# Shaping a nanobody interface against a Burkholderia antirestriction protein

The target, a Burkholderia antirestriction protein or possibly one domain of it: MIAANSAEQRDINARLVGTAQRSRFLVDLFGTRLSIAGEARVFGCARRLSTDYTGGYWNFYRLPNGSGYLAPEVPPASGKFDVCIAANSYEGSVSADAFGIIVTSYVLNGLVFDLAQRRLDCDVLADKYHALVNYAKQHDERIEILRAID

The starting nanobody: QVQLQESGGGLVQAGGSLRLSCAASGRTDLIFLMGWFRQAPGKEREFVAAIKWSSGRTYDADSVKGRFAISRDNAKNTVYLQMNSLKPEDTAVYYCAAGAGFFGYSTAERYNYWGQGTQVTVSS

Structure prediction before any mutation:
Amino acid sequence: MIAANSAEQRDINARLVGTAQRSRFLVDLFGTRLSIAGEARVFGCARRLSTDYTGGYWNFYRLPNGSGYLAPEVPPASGKFDVCIAANSYEGSVSADAFGIIVTSYVLNGLVFDLAQRRLDCDVLADKYHALVNYAKQHDERIEILRAID
Amino acid sequence: QVQLQESGGGLVQAGGSLRLSCAASGRTDLIFLMGWFRQAPGKEREFVAAIKWSSGRTYDADSVKGRFAISRDNAKNTVYLQMNSLKPEDTAVYYCAAGAGFFGYSTAERYNYWGQGTQVTVSS
């Protein structure tokens, strides 16, 4: 047997965006025209999906595949966000990181829907969404994330 | 962006079966939902069935539960509506629809792309 798998066990990690790069990140993720609206939708979606969310600072993360997400820096006192999504009957508890991935996925999908409804180009946002979901499939909390966004 | 083409409609006797097809083309990775709606003369468009594209989870309207089944062929970007035990009240134009959003599988306004419709007529 050739040891074909010996060379490539690599850490594939989200990379924290530095303070000076946050505006650039939002433009890269949502596009120039939607960067402000996209960020505002993240906070609104967080409030809709979990009563545990009460505001606070969000970290921004770049992914090696070119997508990204936002996530709360500090979890609730319990350590997890309880998430309830009536539309697909999901209920679960997730880390701040997984919560951010779920929220960001919903916002990207919502923007894709809005652009598609107006017959506007949504290709880049759709690519960002799919790349984020591909990252989520390798996450420690992949089962909860994938159930939440189903 | 996404184009939908229905086929398989026609005239059938009560108790019979038909299978509708809907082929999607274009930017099909925008599709998160596929569904069938129907509209009889003088009535509002009515939800029939839907399937979530990634998971394959299906939903049926109560009026067709147990008689109609939605399915998909991943390789062909095609959805089907198998219609069994057809009744005269199933007579309608059947529309295929695709949605770019996660939500609202039974709500026509949540579907961004629509086919032209195919007539199904069930005679007694």

The site was largely helical, running across target Tyr106, Asn109, Phe113 and Gln117 and on to Asp127, Tyr129 and His130. Target loops contributed Ala87, Asn88, Cys122 and Asp150. Residues are numbered sequentially along each chain, without an antibody numbering scheme.

All structures and outcomes here were computed, not measured, and real binding may differ. Each step was compared with the parent, the best design up to that point. Changes always refer to the nanobody.

## CDR2 and CDR3 along the helical face

Step 1 combined Ser55Asp with Phe102Tyr, and the model predicted a large drop in affinity. In the parent, Ser55 of CDR2 hydrogen-bonded to target Asp150, while Phe102 of CDR3 lay against target Tyr106, Asn109 and Tyr129. The variant could not be placed reliably. An acid facing Asp150 or a hydroxyl among the packed rings could have been responsible, but this step did not separate them.

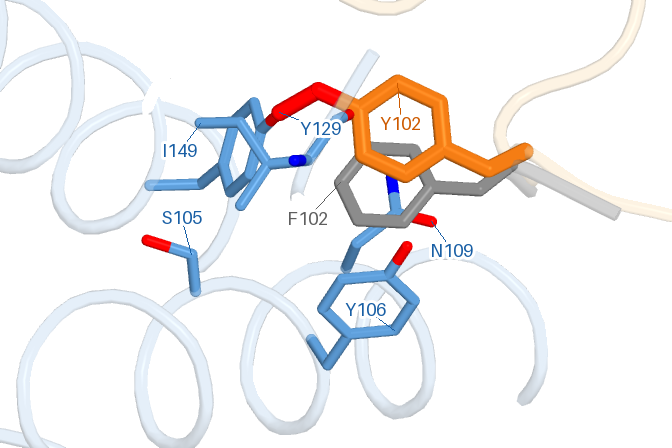
Phe102Tyr near target Tyr106, Asn109 and Tyr129, with the old side chain gray, the new one orange and target residues blue. Each close-up shows one of several predicted models, with close polar atoms joined by dashes; a bond that most other predictions lack is treated as absent in the text.

Step 2 introduced Gly99Leu in CDR3, and binding was expected to be poorer. Glycine had made no consistent contact, whereas leucine reached target Phe113. Contacts also shifted elsewhere, with binder Phe32 moving from target His130 to Asn109. The added bulk may have disturbed the loops more than the new packing repaid.

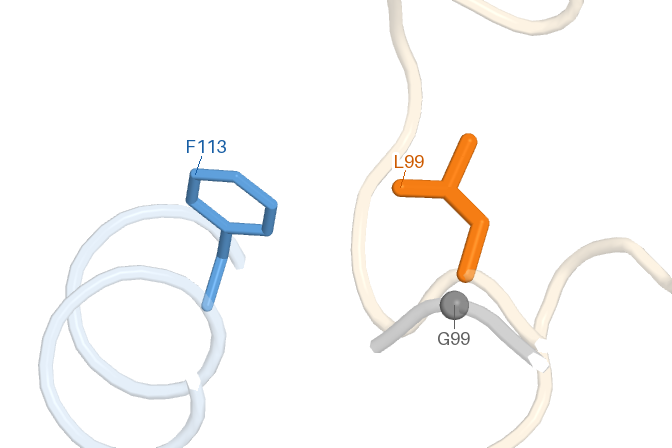
Gly99Leu beside target Phe113.

In step 3, Asn112Tyr in CDR3 was predicted to be very harmful to binding. The asparagine had rested on target Phe113 and hydrogen-bonded to target Gln117. With tyrosine, no dependable complex emerged, suggesting that a large ring could not stand in for the small amide.

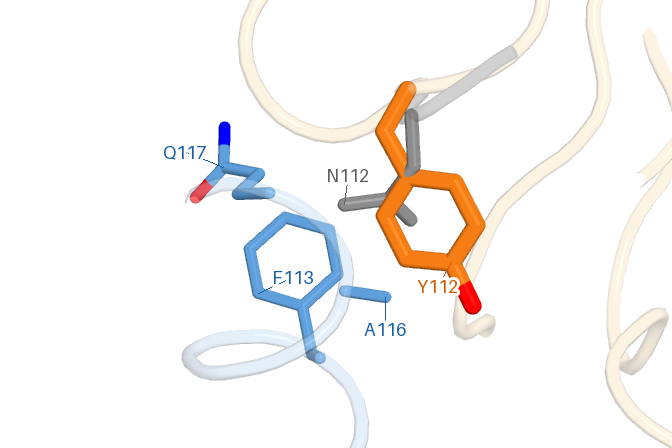
Asn112Tyr with target Phe113, Ala116 and Gln117.

The step 4 variant, Ala100Leu in CDR3, roughly tied with the parent on predicted affinity. Leucine preserved the backbone hydrogen bond to target Asn109 and added packing on target Val112. However, binder Phe32 left target Tyr129 and His130 for Asp150, and binder Leu30 moved from target Cys122 to Ala126. Gains and losses apparently cancelled, and alanine was retained.

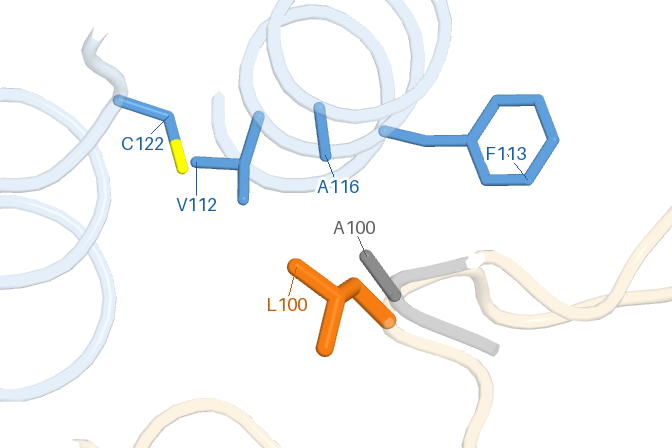
Ala100Leu near target Val112, Phe113 and Ala116.

Step 5, Ser54Asp in CDR2, looked like a major setback in the model. Both serine and aspartate only grazed target Asp150, but binder Lys52 lost its packing on that residue. A second carboxylate plausibly repelled Asp150 or drew the lysine away.

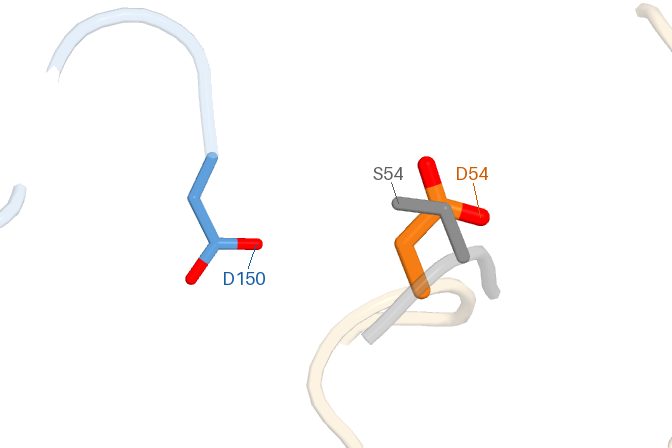
Ser54Asp beside target Asp150.

Step 6 paired Ala100Tyr with Asn112Arg, which was predicted to be strongly detrimental to binding. The parent's hydrogen bonds from these positions, to target Asn109 and Gln117 respectively, could not be assessed in the variant because its placement was uncertain. Both replacements were much larger, and the arginine brought positive charge near target Arg119, but neither could be blamed individually.

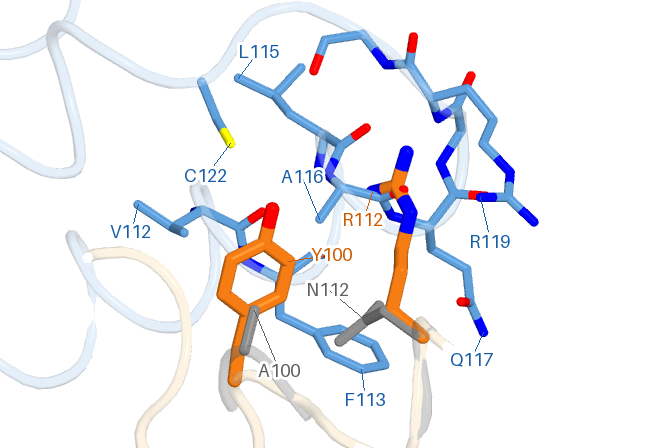
Ala100Tyr and Asn112Arg, with the variant laid onto the parent's pose, near target Val112, Phe113, Gln117 and Arg119.

Step 7 tested Phe102Tyr alone, and according to the model it sharply lowered affinity. Phenylalanine's fit against target Tyr106, Asn109 and Tyr129 again gave way to an unresolved complex. The pocket probably had no room or partner for the hydroxyl. This change was enough to account for step 1, leaving the effect of Ser55Asp unknown.

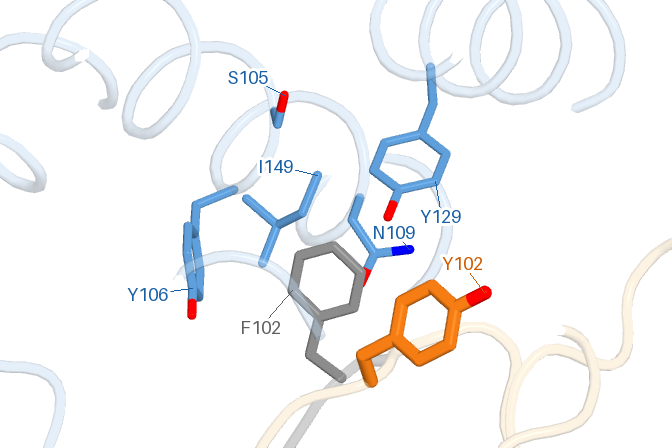
Phe102Tyr among target Ser105, Tyr106, Asn109, Tyr129 and Ile149.

## CDR1 and the contacts around target Phe113

With Leu30Val and Arg110Trp in step 8, binding was expected to weaken. Leu30 of CDR1 had packed on target Cys122, which the shorter valine scarcely reached. Arg110 of CDR3 had lain against target Phe113, which tryptophan only brushed despite its size. Binder Arg57 gained a hydrogen bond to the backbone of target Asn88, but binder Phe103 lost target Ala87. Either loosened contact could have contributed.

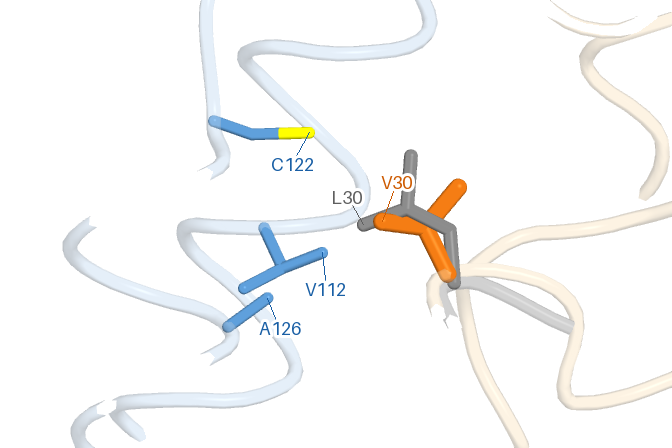
Leu30Val near target Val112, Cys122 and Ala126.

In step 9, the CDR3 changes Arg110Ile and Tyr113Phe did severe harm to predicted binding. Isoleucine kept little of the arginine's contact with target Phe113, while either ring at binder position 113 merely skirted target Ala116 and Arg119. Farther away, binder Arg27 lost its salt bridge to target Asp127, and binder Phe103 lost target Ala87. Arginine's long, flexible chain may have suited Phe113 better than a branched one, although that change was not isolated.

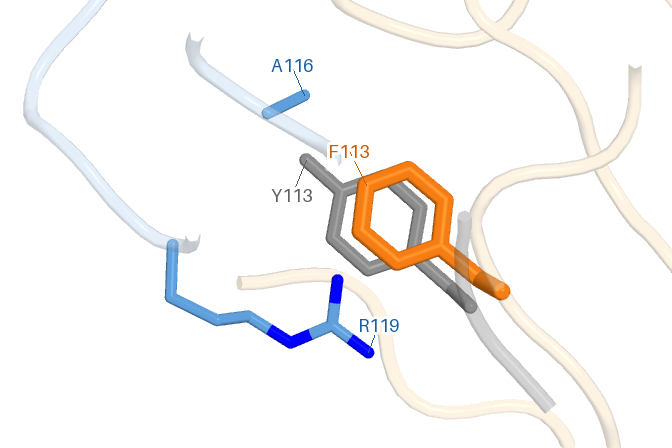
Tyr113Phe beside target Ala116 and Arg119.

The step 10 variant, carrying Asp29Ser and Asn112Gln, beat the parent by a wide margin on predicted affinity. In CDR1, serine kept the backbone hydrogen bond to target His130 while removing a negative charge close to target Asp127. Glutamine, one methylene longer than asparagine, preserved the contact with target Phe113 and the hydrogen bond to Gln117. It also packed on target Ala116 and Gln117 and made a backbone hydrogen bond to target Arg119. Relieved repulsion and longer reach were both plausible causes, and both changes passed into the new parent.

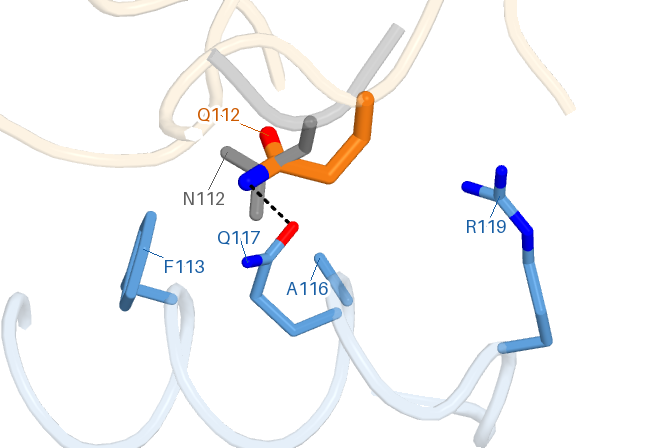
Asn112Gln with target Phe113, Ala116, Gln117 and Arg119.

Step 11, Phe32Ser with Lys52His, looked far worse in the prediction. Phe32 of CDR1 had covered target Asn109, Tyr129 and His130, and Lys52 of CDR2 had packed on target Asp150 and hydrogen-bonded to its backbone. No credible pose was found for the variant. It had given up both a broad nonpolar surface and a long cationic chain, and either loss might have sufficed.

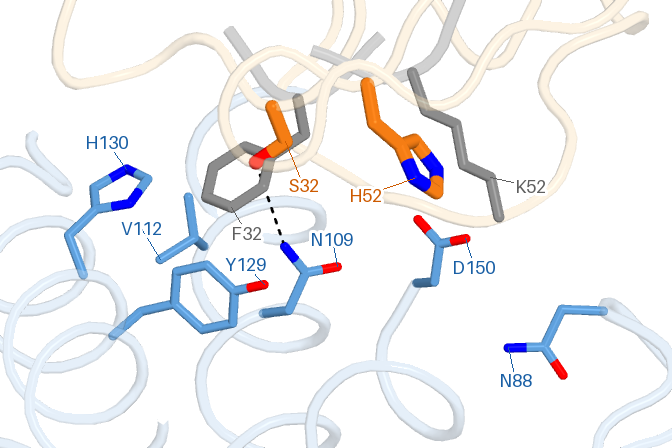
Phe32Ser and Lys52His near target Asn109, Tyr129, His130 and Asp150.

Step 12 made Gly99Leu in the current parent, where it was predicted to be highly detrimental to binding. Leucine again supplied a contact with target Phe113 that glycine lacked. This time, the backbone hydrogen bonds from binder Ala100 to target Asn109 and from binder Glu109 to target Gln117 disappeared. The two results suggested that glycine helped CDR3 settle against the helix.

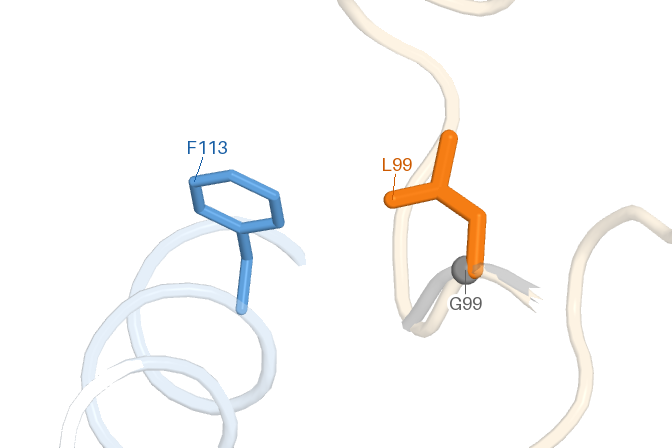
Gly99Leu next to target Phe113.

## The surface around target Tyr129 and Asn109

Step 13 introduced Phe32Leu, which the model indicated would lower affinity. Phenylalanine had spanned target Asn109, Tyr129 and His130, whereas leucine held only Tyr129. Hydrophobicity alone seemed insufficient without the breadth of the ring.

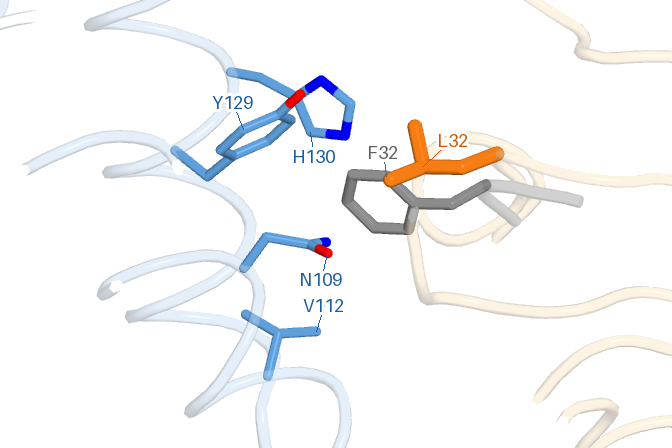
Phe32Leu near target Asn109, Tyr129 and His130.

With Phe102Leu in step 14, binding was expected to improve. Leucine kept the packing on target Tyr106 and Asn109 and the backbone hydrogen bond to Asn109. It gave up target Tyr129, and binder Gln112 lost its backbone bond to target Arg119, so the contacts did not explain the gain. Taken with the tyrosine result, it suggested a snug pocket favoring a smaller nonpolar group. This variant became the parent.

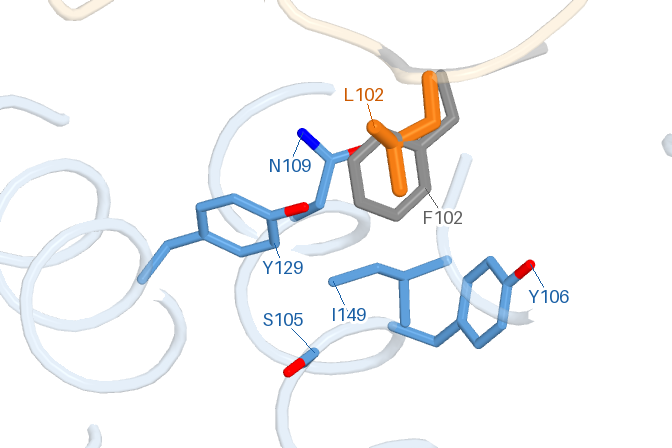
Phe102Leu near target Tyr106, Asn109 and Tyr129.

In step 15, Phe32Tyr was harmful to predicted binding. Tyrosine remained against target Tyr129 and His130 and added a hydrogen bond to His130, but it lost phenylalanine's contact with target Asn109. Leucine had lost that contact too, hinting that it was worth more than the new bond.

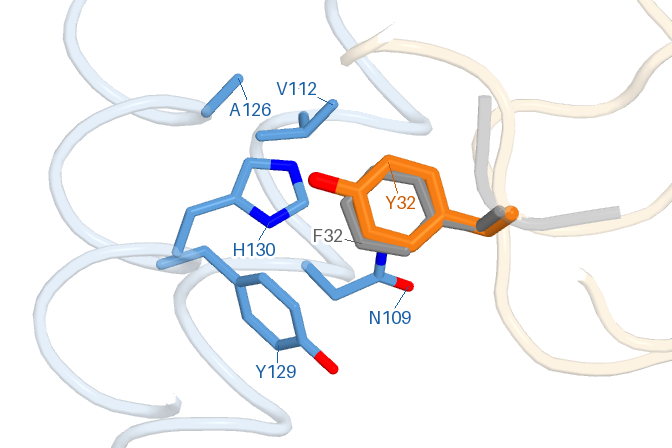
Phe32Tyr with target Asn109, Tyr129 and His130.

## CDR3 from target Asn109 to Arg119

The step 16 variant, Ala100Ser, lost heavily to the parent on predicted affinity. Alanine had bonded to target Asn109 through its backbone, which serine could in principle also do, yet the model found no trustworthy arrangement. Since leucine had been tolerated, polarity near target Val112 and Phe113 was a likelier problem than size.

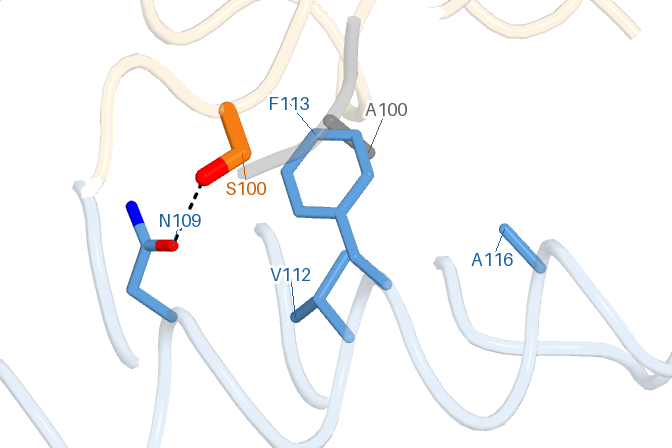
Ala100Ser among target Asn109, Val112, Phe113 and Ala116.

Step 17, Gln112Lys, looked like a substantial decline in the model. Glutamine had packed on target Phe113, Ala116 and Gln117 and hydrogen-bonded to Gln117. Lysine left Phe113 and Ala116, bonded to the backbone of Gln117 and lay against Gln117 and the like-charged target Arg119. Lost packing and repulsion probably both counted against it.

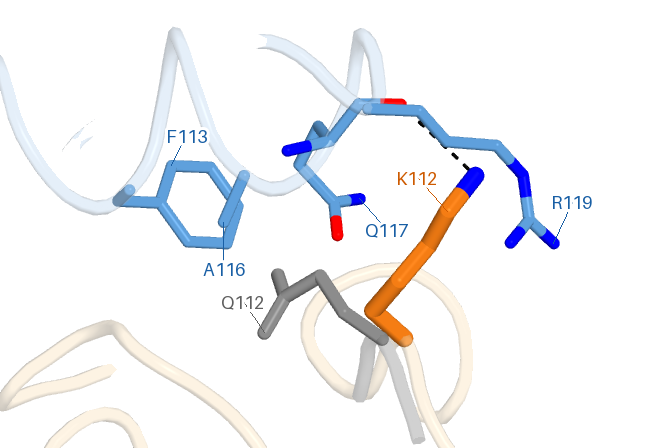
Gln112Lys near target Phe113, Ala116, Gln117 and Arg119.

## What the target wants from a binder

The best design came from step 14 and carried Asp29Ser, Phe102Leu and Asn112Gln. Its interface was modelled with confidence, and it was predicted to bind far better than the starting nanobody.

Its sequence: QVQLQESGGGLVQAGGSLRLSCAASGRTSLIFLMGWFRQAPGKEREFVAAIKWSSGRTYDADSVKGRFAISRDNAKNTVYLQMNSLKPEDTAVYYCAAGAGLFGYSTAERYQYWGQGTQVTVSS

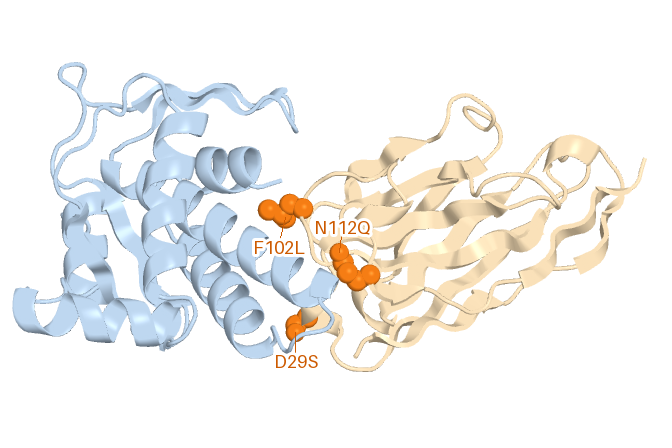
The final complex, with the target pale blue, the binder pale orange and side chains that differ from the start shown as orange spheres.

The predictions favored nonpolar binder side chains of the right shape around target Asn109. Position 32 preferred phenylalanine, which bridged to target Tyr129 and His130. Position 102 preferred leucine against target Tyr106, with binder Phe103 alongside. Position 100 accepted alanine or leucine, and position 99 did best as glycine.

Toward target Phe113 and Gln117, the favored design placed a neutral amide, glutamine, at binder position 112 and kept Arg110. At the acidic edges, binder Arg27 paired with target Asp123, neutral Ser29 replaced the acid near target Asp127, and Lys52 and Ser55 held target Asp150. Binder Leu30 covered target Cys122. Support for these choices was less direct, because they were changed only in pairs or not at all.

The predictions argued against hydroxyls at binder positions 32, 100 and 102, bulk at 99, tyrosine or lysine at 112, and an added acid near target Asp150. A new contact seemed to offer little when it displaced those already holding the loops in place.